# A two-helix minibinder against a DUF402 protein

The target, a DUF402 domain-containing protein from Bacillales, posed a problem of mixed chemistry. Its site combined a helix bearing leucines, histidines and charged residues with a neighbouring acidic loop. A binder had to cover nonpolar surface without stranding polar groups away from water.

Target sequence: MKRKFGDRANWRRISRRRFTCRYVESERFTGYITLYTIYNLKEPLWKTYGNHTYRIADKGYSWLQYFPENCHYIVTAMFNERQEIIQWYIDTCKIQGVTDQGVPWFDDLYLDVVVLSNGEVFLLDEDELDDALRRSDITTEDYNLATLTAKHLLHEIDAHQFPYFMMSLEHRKQLFENGEFRRKI

Starting binder: SEDREFIELILELARQSMAEILRRFAYIRRKGGGGSEEDIQKLERMYRSKMKFFLDIMREYDERRRRRR

In silico complex, binder last:
Amino acid sequence: MKRKFGDRANWRRISRRRFTCRYVESERFTGYITLYTIYNLKEPLWKTYGNHTYRIADKGYSWLQYFPENCHYIVTAMFNERQEIIQWYIDTCKIQGVTDQGVPWFDDLYLDVVVLSNGEVFLLDEDELDDALRRSDITTEDYNLATLTAKHLLHEIDAHQFPYFMMSLEHRKQLFENGEFRRKI
Amino acid sequence: SEDREFIELILELARQSMAEILRRFAYIRRKGGGGSEEDIQKLERMYRSKMKFFLDIMREYDERRRRRR
């Protein structure tokens, strides 16, 4: 189980970036929302899902991240340089927190759900979760939390009840129109 | 235990799902005009879908318990 930080400070691929974070309390969402904008990197980041390979990080790309309070998942809406959605990447997690500097973090539970812009859905890293349980790196409780969370996410996505699709598009449009890329950090 | 811990996880998800429904109901009530028929129908479908998930999960839990005996 690895702790991941919203500002991805240890991500050596990125040489110039902007990270902003704010706490939000609204009808649709309570928790931290961050925007990670890539200005320069060593090389693009590619991911393969099924038979297709997608660029998910490059110059001008932005990652709009949601850290919902008291939940066991993190949602990242990934946008290209033209502010078009590429995918939603959902990490399962055991616990979330925030650093003294105001950076959200989570303890990753291996299972990930990916929703592509064309609507295809993938559940990733079941073998890593199984191996982690076998190695006793996680407990049975951790395993059940990850699998139950992923099942629930998949159900909500299939039922068209995953609010992050529309909410992220609306938030990205608002942030772009207001020039809010100029956040601290 | 293991069964207690699993039920506690399910109950926490159920609590979060109900909180979401209640927040959306409150929003619909405060929306100009008190909400549309379409808004109410969407809320009903949402509730039914969430209830189905928890019924199905409890069915899986019962099957898991029987296999461990």
């Amino acid at each position: 189980m690895k702790r991941k930080f919203g500002d991805r400070a240890n991500w050596r691929r990125i040489s110039r970036r902007r990270f902003t974070c704010r706490y939000v309390e609204s009808e649709r969402f309570t928790g931290y929302i961050t925007l990670y904008t890539i200005y320069n990197l060593k090389e693009p980041l590619w991911k393969t899902y099924g038979n297709h390979t997608y660029r998910i990080a490059d110059k001008g790309y932005s990652w709009l991240q949601y850290f919902p309070e008291n939940c066991h998942y993190i949602v990242t809406a990934m946008f290209n340089e033209r502010q078009e959605i590429i995918q939603w990447y959902i990490d399962t997690c055991k616990i979330q927190g925030v650093t003294d500097q105001g950076v959200p973090w989570f303890d990753d539970l291996y299972l990930d759900v990916v929703v592509l812009s064309n609507g295809e859905v993938f559940l990733l890293d079941e073998d890593e979760l199984d191996d982690a349980l076998r190695r006793s790196d996680i407990t049975t409780e951790d395993y059940n939390l990850a699998t139950l969370t992923a099942k629930h996410l998949l159900h909500e996505i299939d039922a068209h009840q995953f609010p992050y699709f529309m909410m992220s598009l609306e938030h990205r449009k608002q942030l772009f129109e207001n020039g809010e890329f100029r956040r601290k950090i | 235990s293991e069964d207690r811990e699993f039920i506690e996880l399910i109950l926490e998800l159920a609590r979060q799902s109900m909180a979401e429904i209640l927040r959306r109901f409150a929003y619909i009530r405060r929306k100009g005009g008190g909400g549309s028929e379409e808004d109410i129908q969407k809320l009903e479908r949402m509730y039914r879908s969430k209830m189905k998930f928890f019924l199905d999960i409890m069915r899986e839990y019962d099957e898991r318990r029987r296999r461990r005996r």

All structures and binding effects described here were computed, and none was measured.

Initially, the binder's first helix laid Phe6, Leu9 and Leu13 along the target helix, while Tyr27 met the loop. From its second helix, Phe53 and Ile57 covered target Leu148, and Ser49, Lys50 and Glu60 made polar contacts. Each design was compared with the parent sequence, meaning the best one so far.

## Lys42→Arg and Leu43→Phe

With Lys42→Arg and Leu43→Phe, predicted binding improved greatly, and this became the parent sequence. Neither original residue had engaged the target steadily. Arg42 now formed a salt bridge with target Glu27, while Phe43 grazed it. Elsewhere, binder Phe6 and Leu9 reached target Leu148, and binder Arg23 hydrogen-bonded to the loop backbone, although some contacts with target Asn70 and His152 disappeared. Arginine's broad guanidinium group suits a carboxylate, but neither swap could be credited alone.

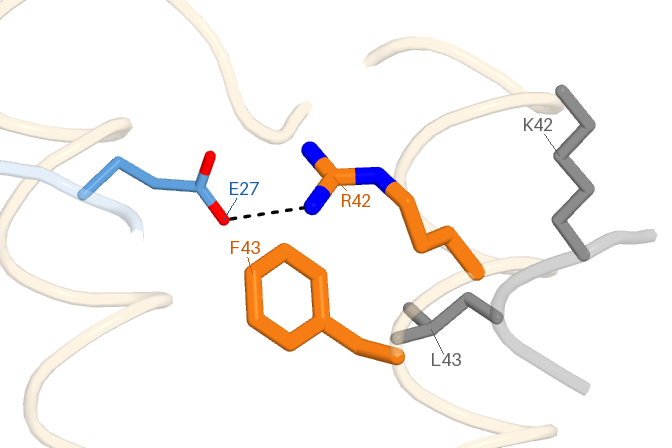
Lys42→Arg and Leu43→Phe beside target Glu27, with old side chains gray, new ones orange and target residues blue. Here and below, any dashes link polar atoms that lie close in one sampled model; the text counts only contacts that most of the models share.

## Glu44→Ala and Tyr61→Ala

The predicted outcome of Glu44→Ala with Tyr61→Ala was a large loss of binding. Neither second-helix position held a lasting target contact before or after. Nevertheless, binder Ser49 lost its backbone hydrogen bond to target His155, and binder Ile57 left target Leu148 as Ile10 settled against it. The removed side chains may have supported the binder's own shape.

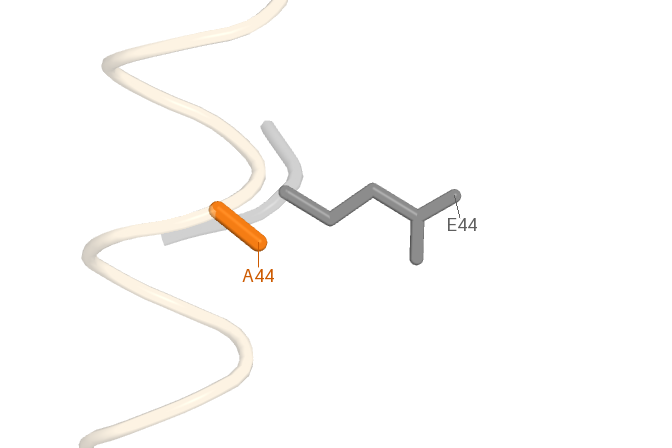
Glu44→Ala, with no target residue near enough to draw.

## Arg24→Gly

The modelled interaction of the Arg24→Gly variant was much weaker than that of the parent sequence. From the first helix, Arg24 had lain against target Glu27, pairing with its charge and hydrogen-bonding to its backbone. Glycine did none of this, and the binder shifted, losing the Phe6 and Leu9 contacts with target Leu148. Arg24 probably served as an anchor, though glycine also tends to destabilize helices.

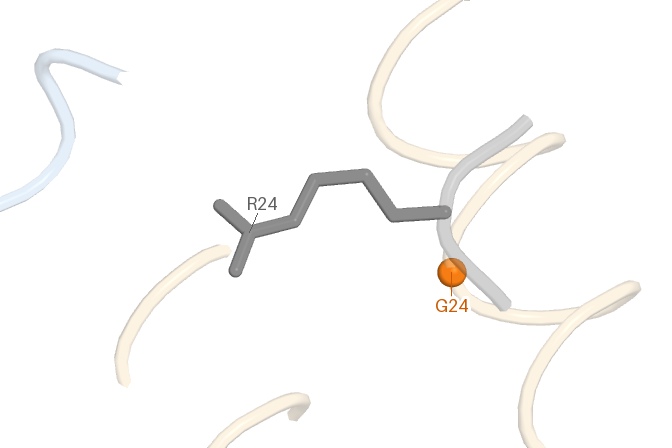
Arg24→Gly with the old binder overlaid on the new pose, where no target residue was close enough to draw.

## Ile7→Val

For Ile7→Val, predicted binding improved, and the swap was carried forward. Neither side chain at this first-helix position engaged the target steadily, so the contacts did not explain the gain.

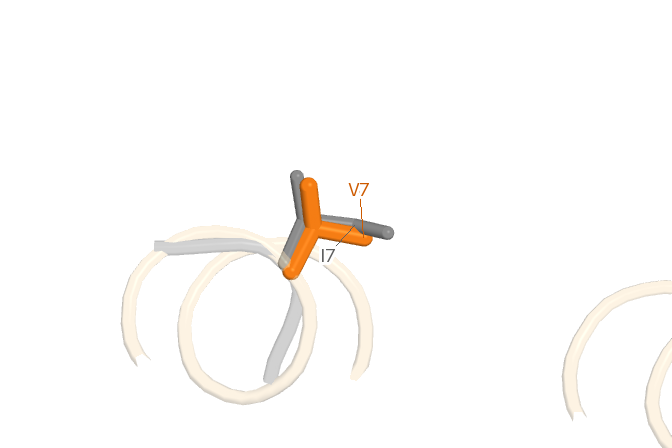
Ile7→Val, with no target residue within drawing range.

## Ile57→Leu

The computed outcome of Ile57→Leu was a large loss of binding. Both isomers rested against target Leu148. Binder Glu60 gained a salt bridge to target Lys151, but Leu13 left target Leu145, and Arg23 lost hydrogen bonds to target Ser26 and Thr30. Moving the side chain's branch point may have altered how the whole binder sat.

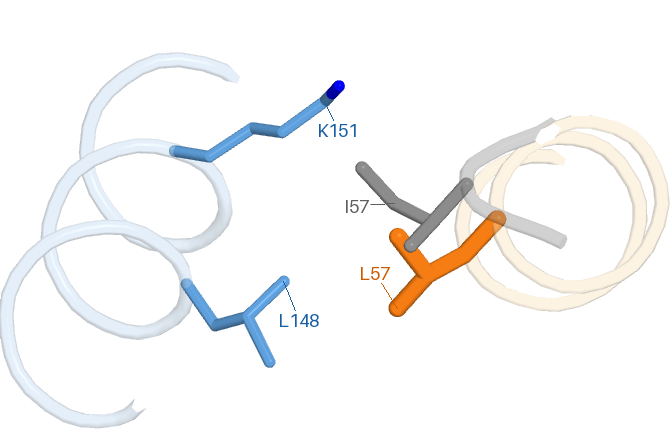
Ile57→Leu near target Leu148 and Lys151.

## Ile10→Val and Arg24→Gly

The variant with Ile10→Val and Arg24→Gly was predicted to lose much of the parent sequence's strength. Ile10 had only brushed target Leu148, whereas Arg24 had gripped target Glu27. The new design could not be placed reliably. Given its earlier effect alone, Arg24→Gly was the likelier cause.

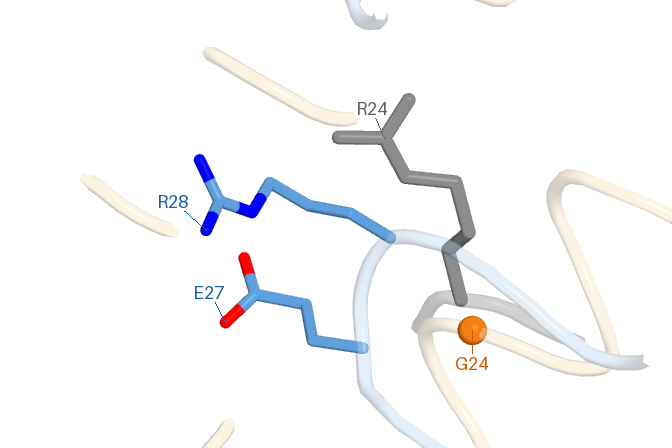
Arg24→Gly near target Glu27 and Arg28.

## Arg23→Leu and Phe54→Leu

With Arg23→Leu and Phe54→Leu, predicted binding deteriorated sharply, and no dependable arrangement emerged. Arg23 had hydrogen-bonded to target Thr30 and to the backbone of Ser26 and Glu27, which a leucine side chain cannot do. Phe54 had only skimmed target His152. The lost hydrogen bonds were a plausible cause, but the swaps were not separated.

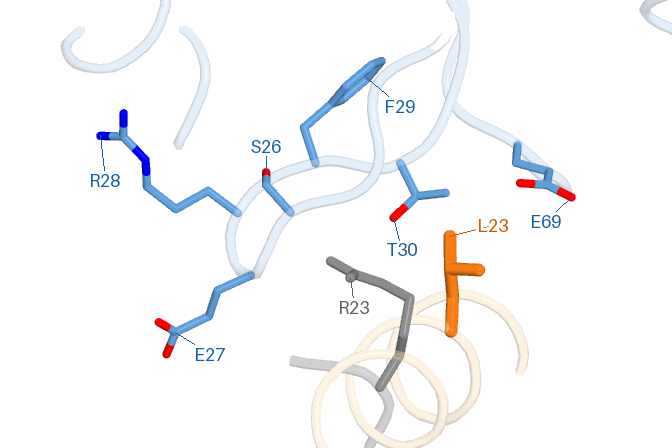
Arg23→Leu beside target residues Ser26 through Thr30 and Glu69.

## Ser17→Ala

The predicted outcome of Ser17→Ala was a large loss of binding, with the binder's placement left uncertain. Ser17, in the first helix, had made only glancing contact with target His152. Its hydroxyl may have mattered, but so light a contact did not account for the drop.

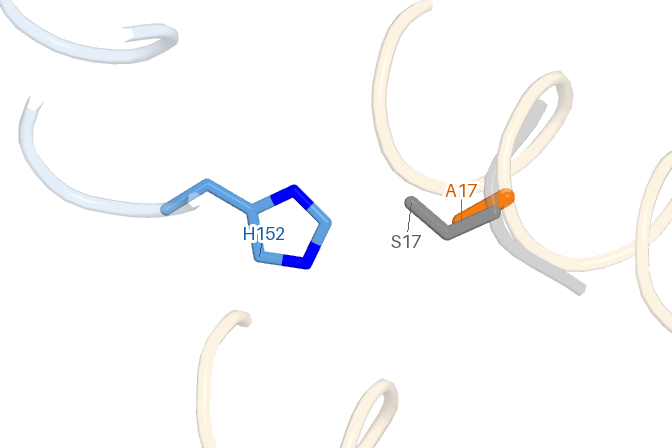
Ser17→Ala next to target His152.

## Arg30→Lys and Met46→Asn

The modelled interaction of the Arg30→Lys and Met46→Asn variant weakened greatly, and its geometry was unresolved. Arg30 had lightly touched target Glu25, as had Met46 target Gln161. Lysine preserved the charge, while asparagine was more polar and less suited to a helix than methionine. These marginal contacts did not identify a cause.

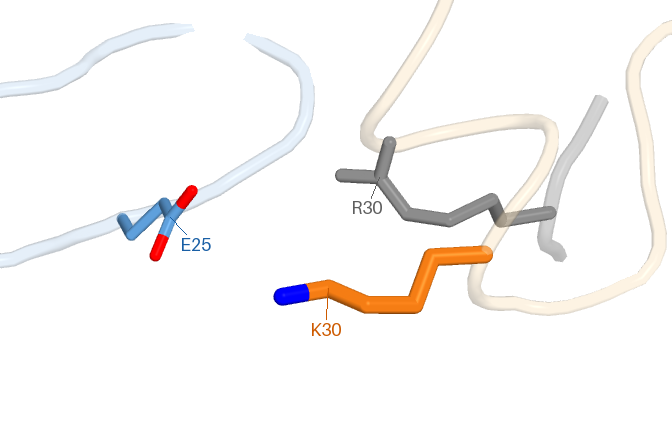
Arg30→Lys near target Glu25.

## Leu13→Arg and Arg45→Trp

With Leu13→Arg and Arg45→Trp, predicted binding fell steeply. Leu13 had nestled against target Leu145 and Leu148; arginine instead lay against Thr149 and hydrogen-bonded to it. Binder position 45 merely grazed target Gln161 either way. Binder Arg30 gained a salt bridge to target Glu27, but Arg23 lost bonds to Ser26 and Thr30. Placing a charge at a nonpolar patch was probably costly, although the tryptophan may have contributed.

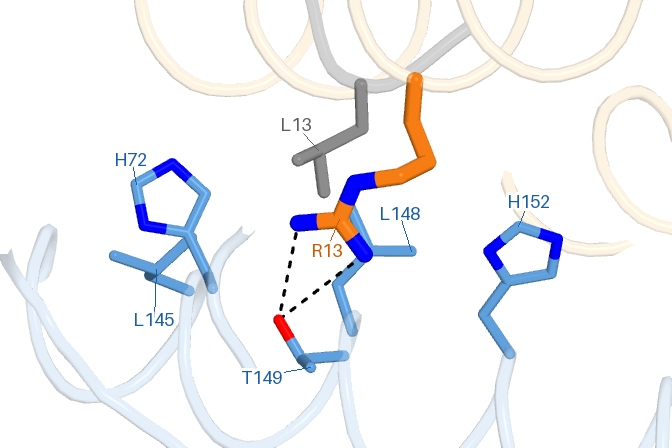
Leu13→Arg among target His72, Leu145, Leu148, Thr149 and His152.

## Glu60→Gln

The computed outcome of Glu60→Gln was a large loss of binding, without a trustworthy placement. Glu60, in the second helix, had been in loose contact with target Lys151. Because glutamine has nearly the same shape but no charge, the result suggested that the attraction mattered even without a steady salt bridge.

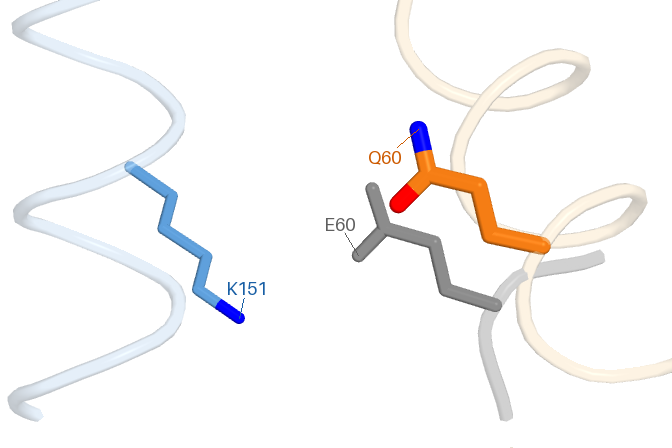
Glu60→Gln beside target Lys151.

## Leu13→Trp

The Leu13→Trp variant was predicted to interact far more weakly than the parent sequence, and its position on the target was unclear. Tryptophan was largely nonpolar, but perhaps too bulky for the space against target Leu145 and Leu148. Together with the arginine design, this suggested a preference for a compact aliphatic side chain.

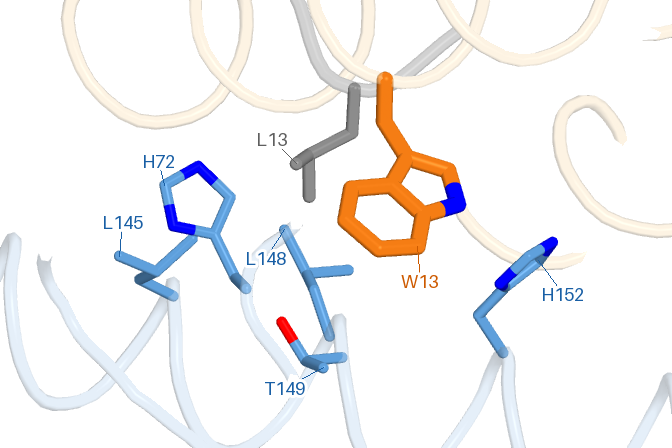
Leu13→Trp among target His72, Leu145, Leu148, Thr149 and His152.

## Ile10→Val and Asp62→Glu

With Ile10→Val and Asp62→Glu, predicted binding improved, and both entered the parent sequence. Val10 brushed target Leu148 as isoleucine had, and binder position 62 remained without a steady partner. Glutamate favors helices more than aspartate does, which may have helped, but the contacts offered no explanation and neither swap was isolated.

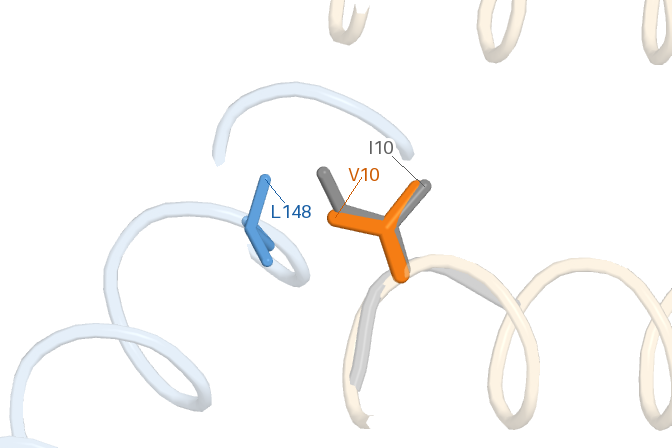
Ile10→Val near target Leu148.

## Glu20→Asn and Met46→Gln

The predicted outcome of Glu20→Asn with Met46→Gln was a large loss of binding. Unlike the unengaged Glu20, Asn20 hydrogen-bonded to the backbone of target Asn70, while Gln46 gave up methionine's light touch on target Gln161. Binder Gln16 gained a bond to target His72, but Arg23 lost its bonds to Ser26, Glu27 and Thr30. The new contacts apparently did not compensate.

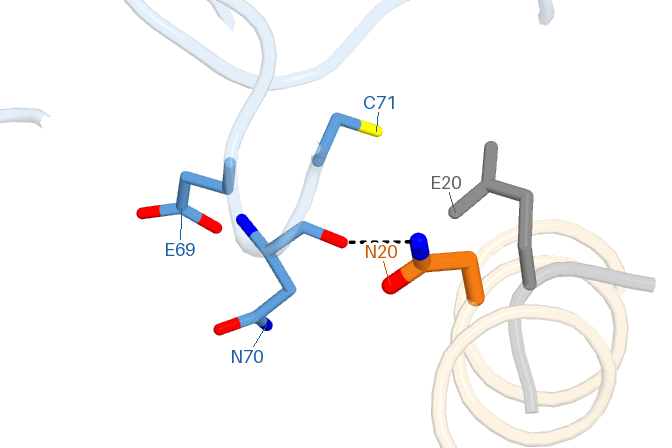
Glu20→Asn near target Glu69, Asn70 and Cys71.

## Ala19→Gln and Glu20→Asn

The modelled interaction of the Ala19→Gln and Glu20→Asn variant lost strength against the parent sequence. Neither position had engaged the target steadily. Now Gln19 grazed target Asn70, and binder Asn20 and Gln16 both hydrogen-bonded to it. Again, Arg23 lost its hydrogen bonds. Both Asn20 designs thus appeared to trade one loop for another at a net cost.

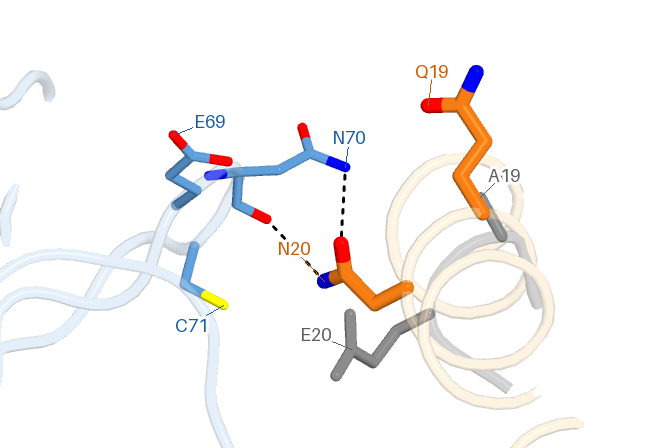
Ala19→Gln and Glu20→Asn near target Glu69, Asn70 and Cys71.

## What this target wanted

The best design combined Ile7→Val, Ile10→Val, Lys42→Arg, Leu43→Phe and Asp62→Glu. Its interface was modelled with confidence, and its predicted binding far exceeded that of the starting binder.

Final binder: SEDREFVELVLELARQSMAEILRRFAYIRRKGGGGSEEDIQRFERMYRSKMKFFLDIMREYEERRRRRR

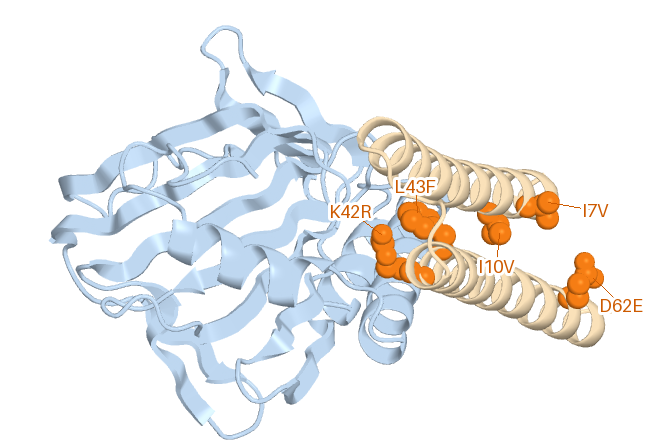
The final complex, with the target pale blue, the binder pale orange and side chains differing from the start as orange spheres.

Along the target helix, the predictions favored nonpolar binder residues: Phe6, Leu9, a compact Leu13 and a β-branched Ile57 around target Leu145 and Leu148, with Phe53 against Lys151, His152 and His155. Polar partners bordered this patch, with binder Ser49 meeting His155, Lys50 pairing with Glu156, and an acidic Glu60 pairing with Lys151. Positions 6, 9, 49, 50 and 53 were never varied, so their roles rested on the modelled structure alone.

At the acidic loop, the predictions favored binder arginines: Arg23 for the backbone and target Thr30, and Arg24 and Arg42 for Glu27, with binder Tyr27 and Ile28 lying alongside.

They argued against glycine at binder position 24, bulk or charge at 13, leucine at 57, alanine at 17 and a neutral amide at 60. They also disfavored gaining hydrogen bonds to target Asn70 at the expense of those made by binder Arg23.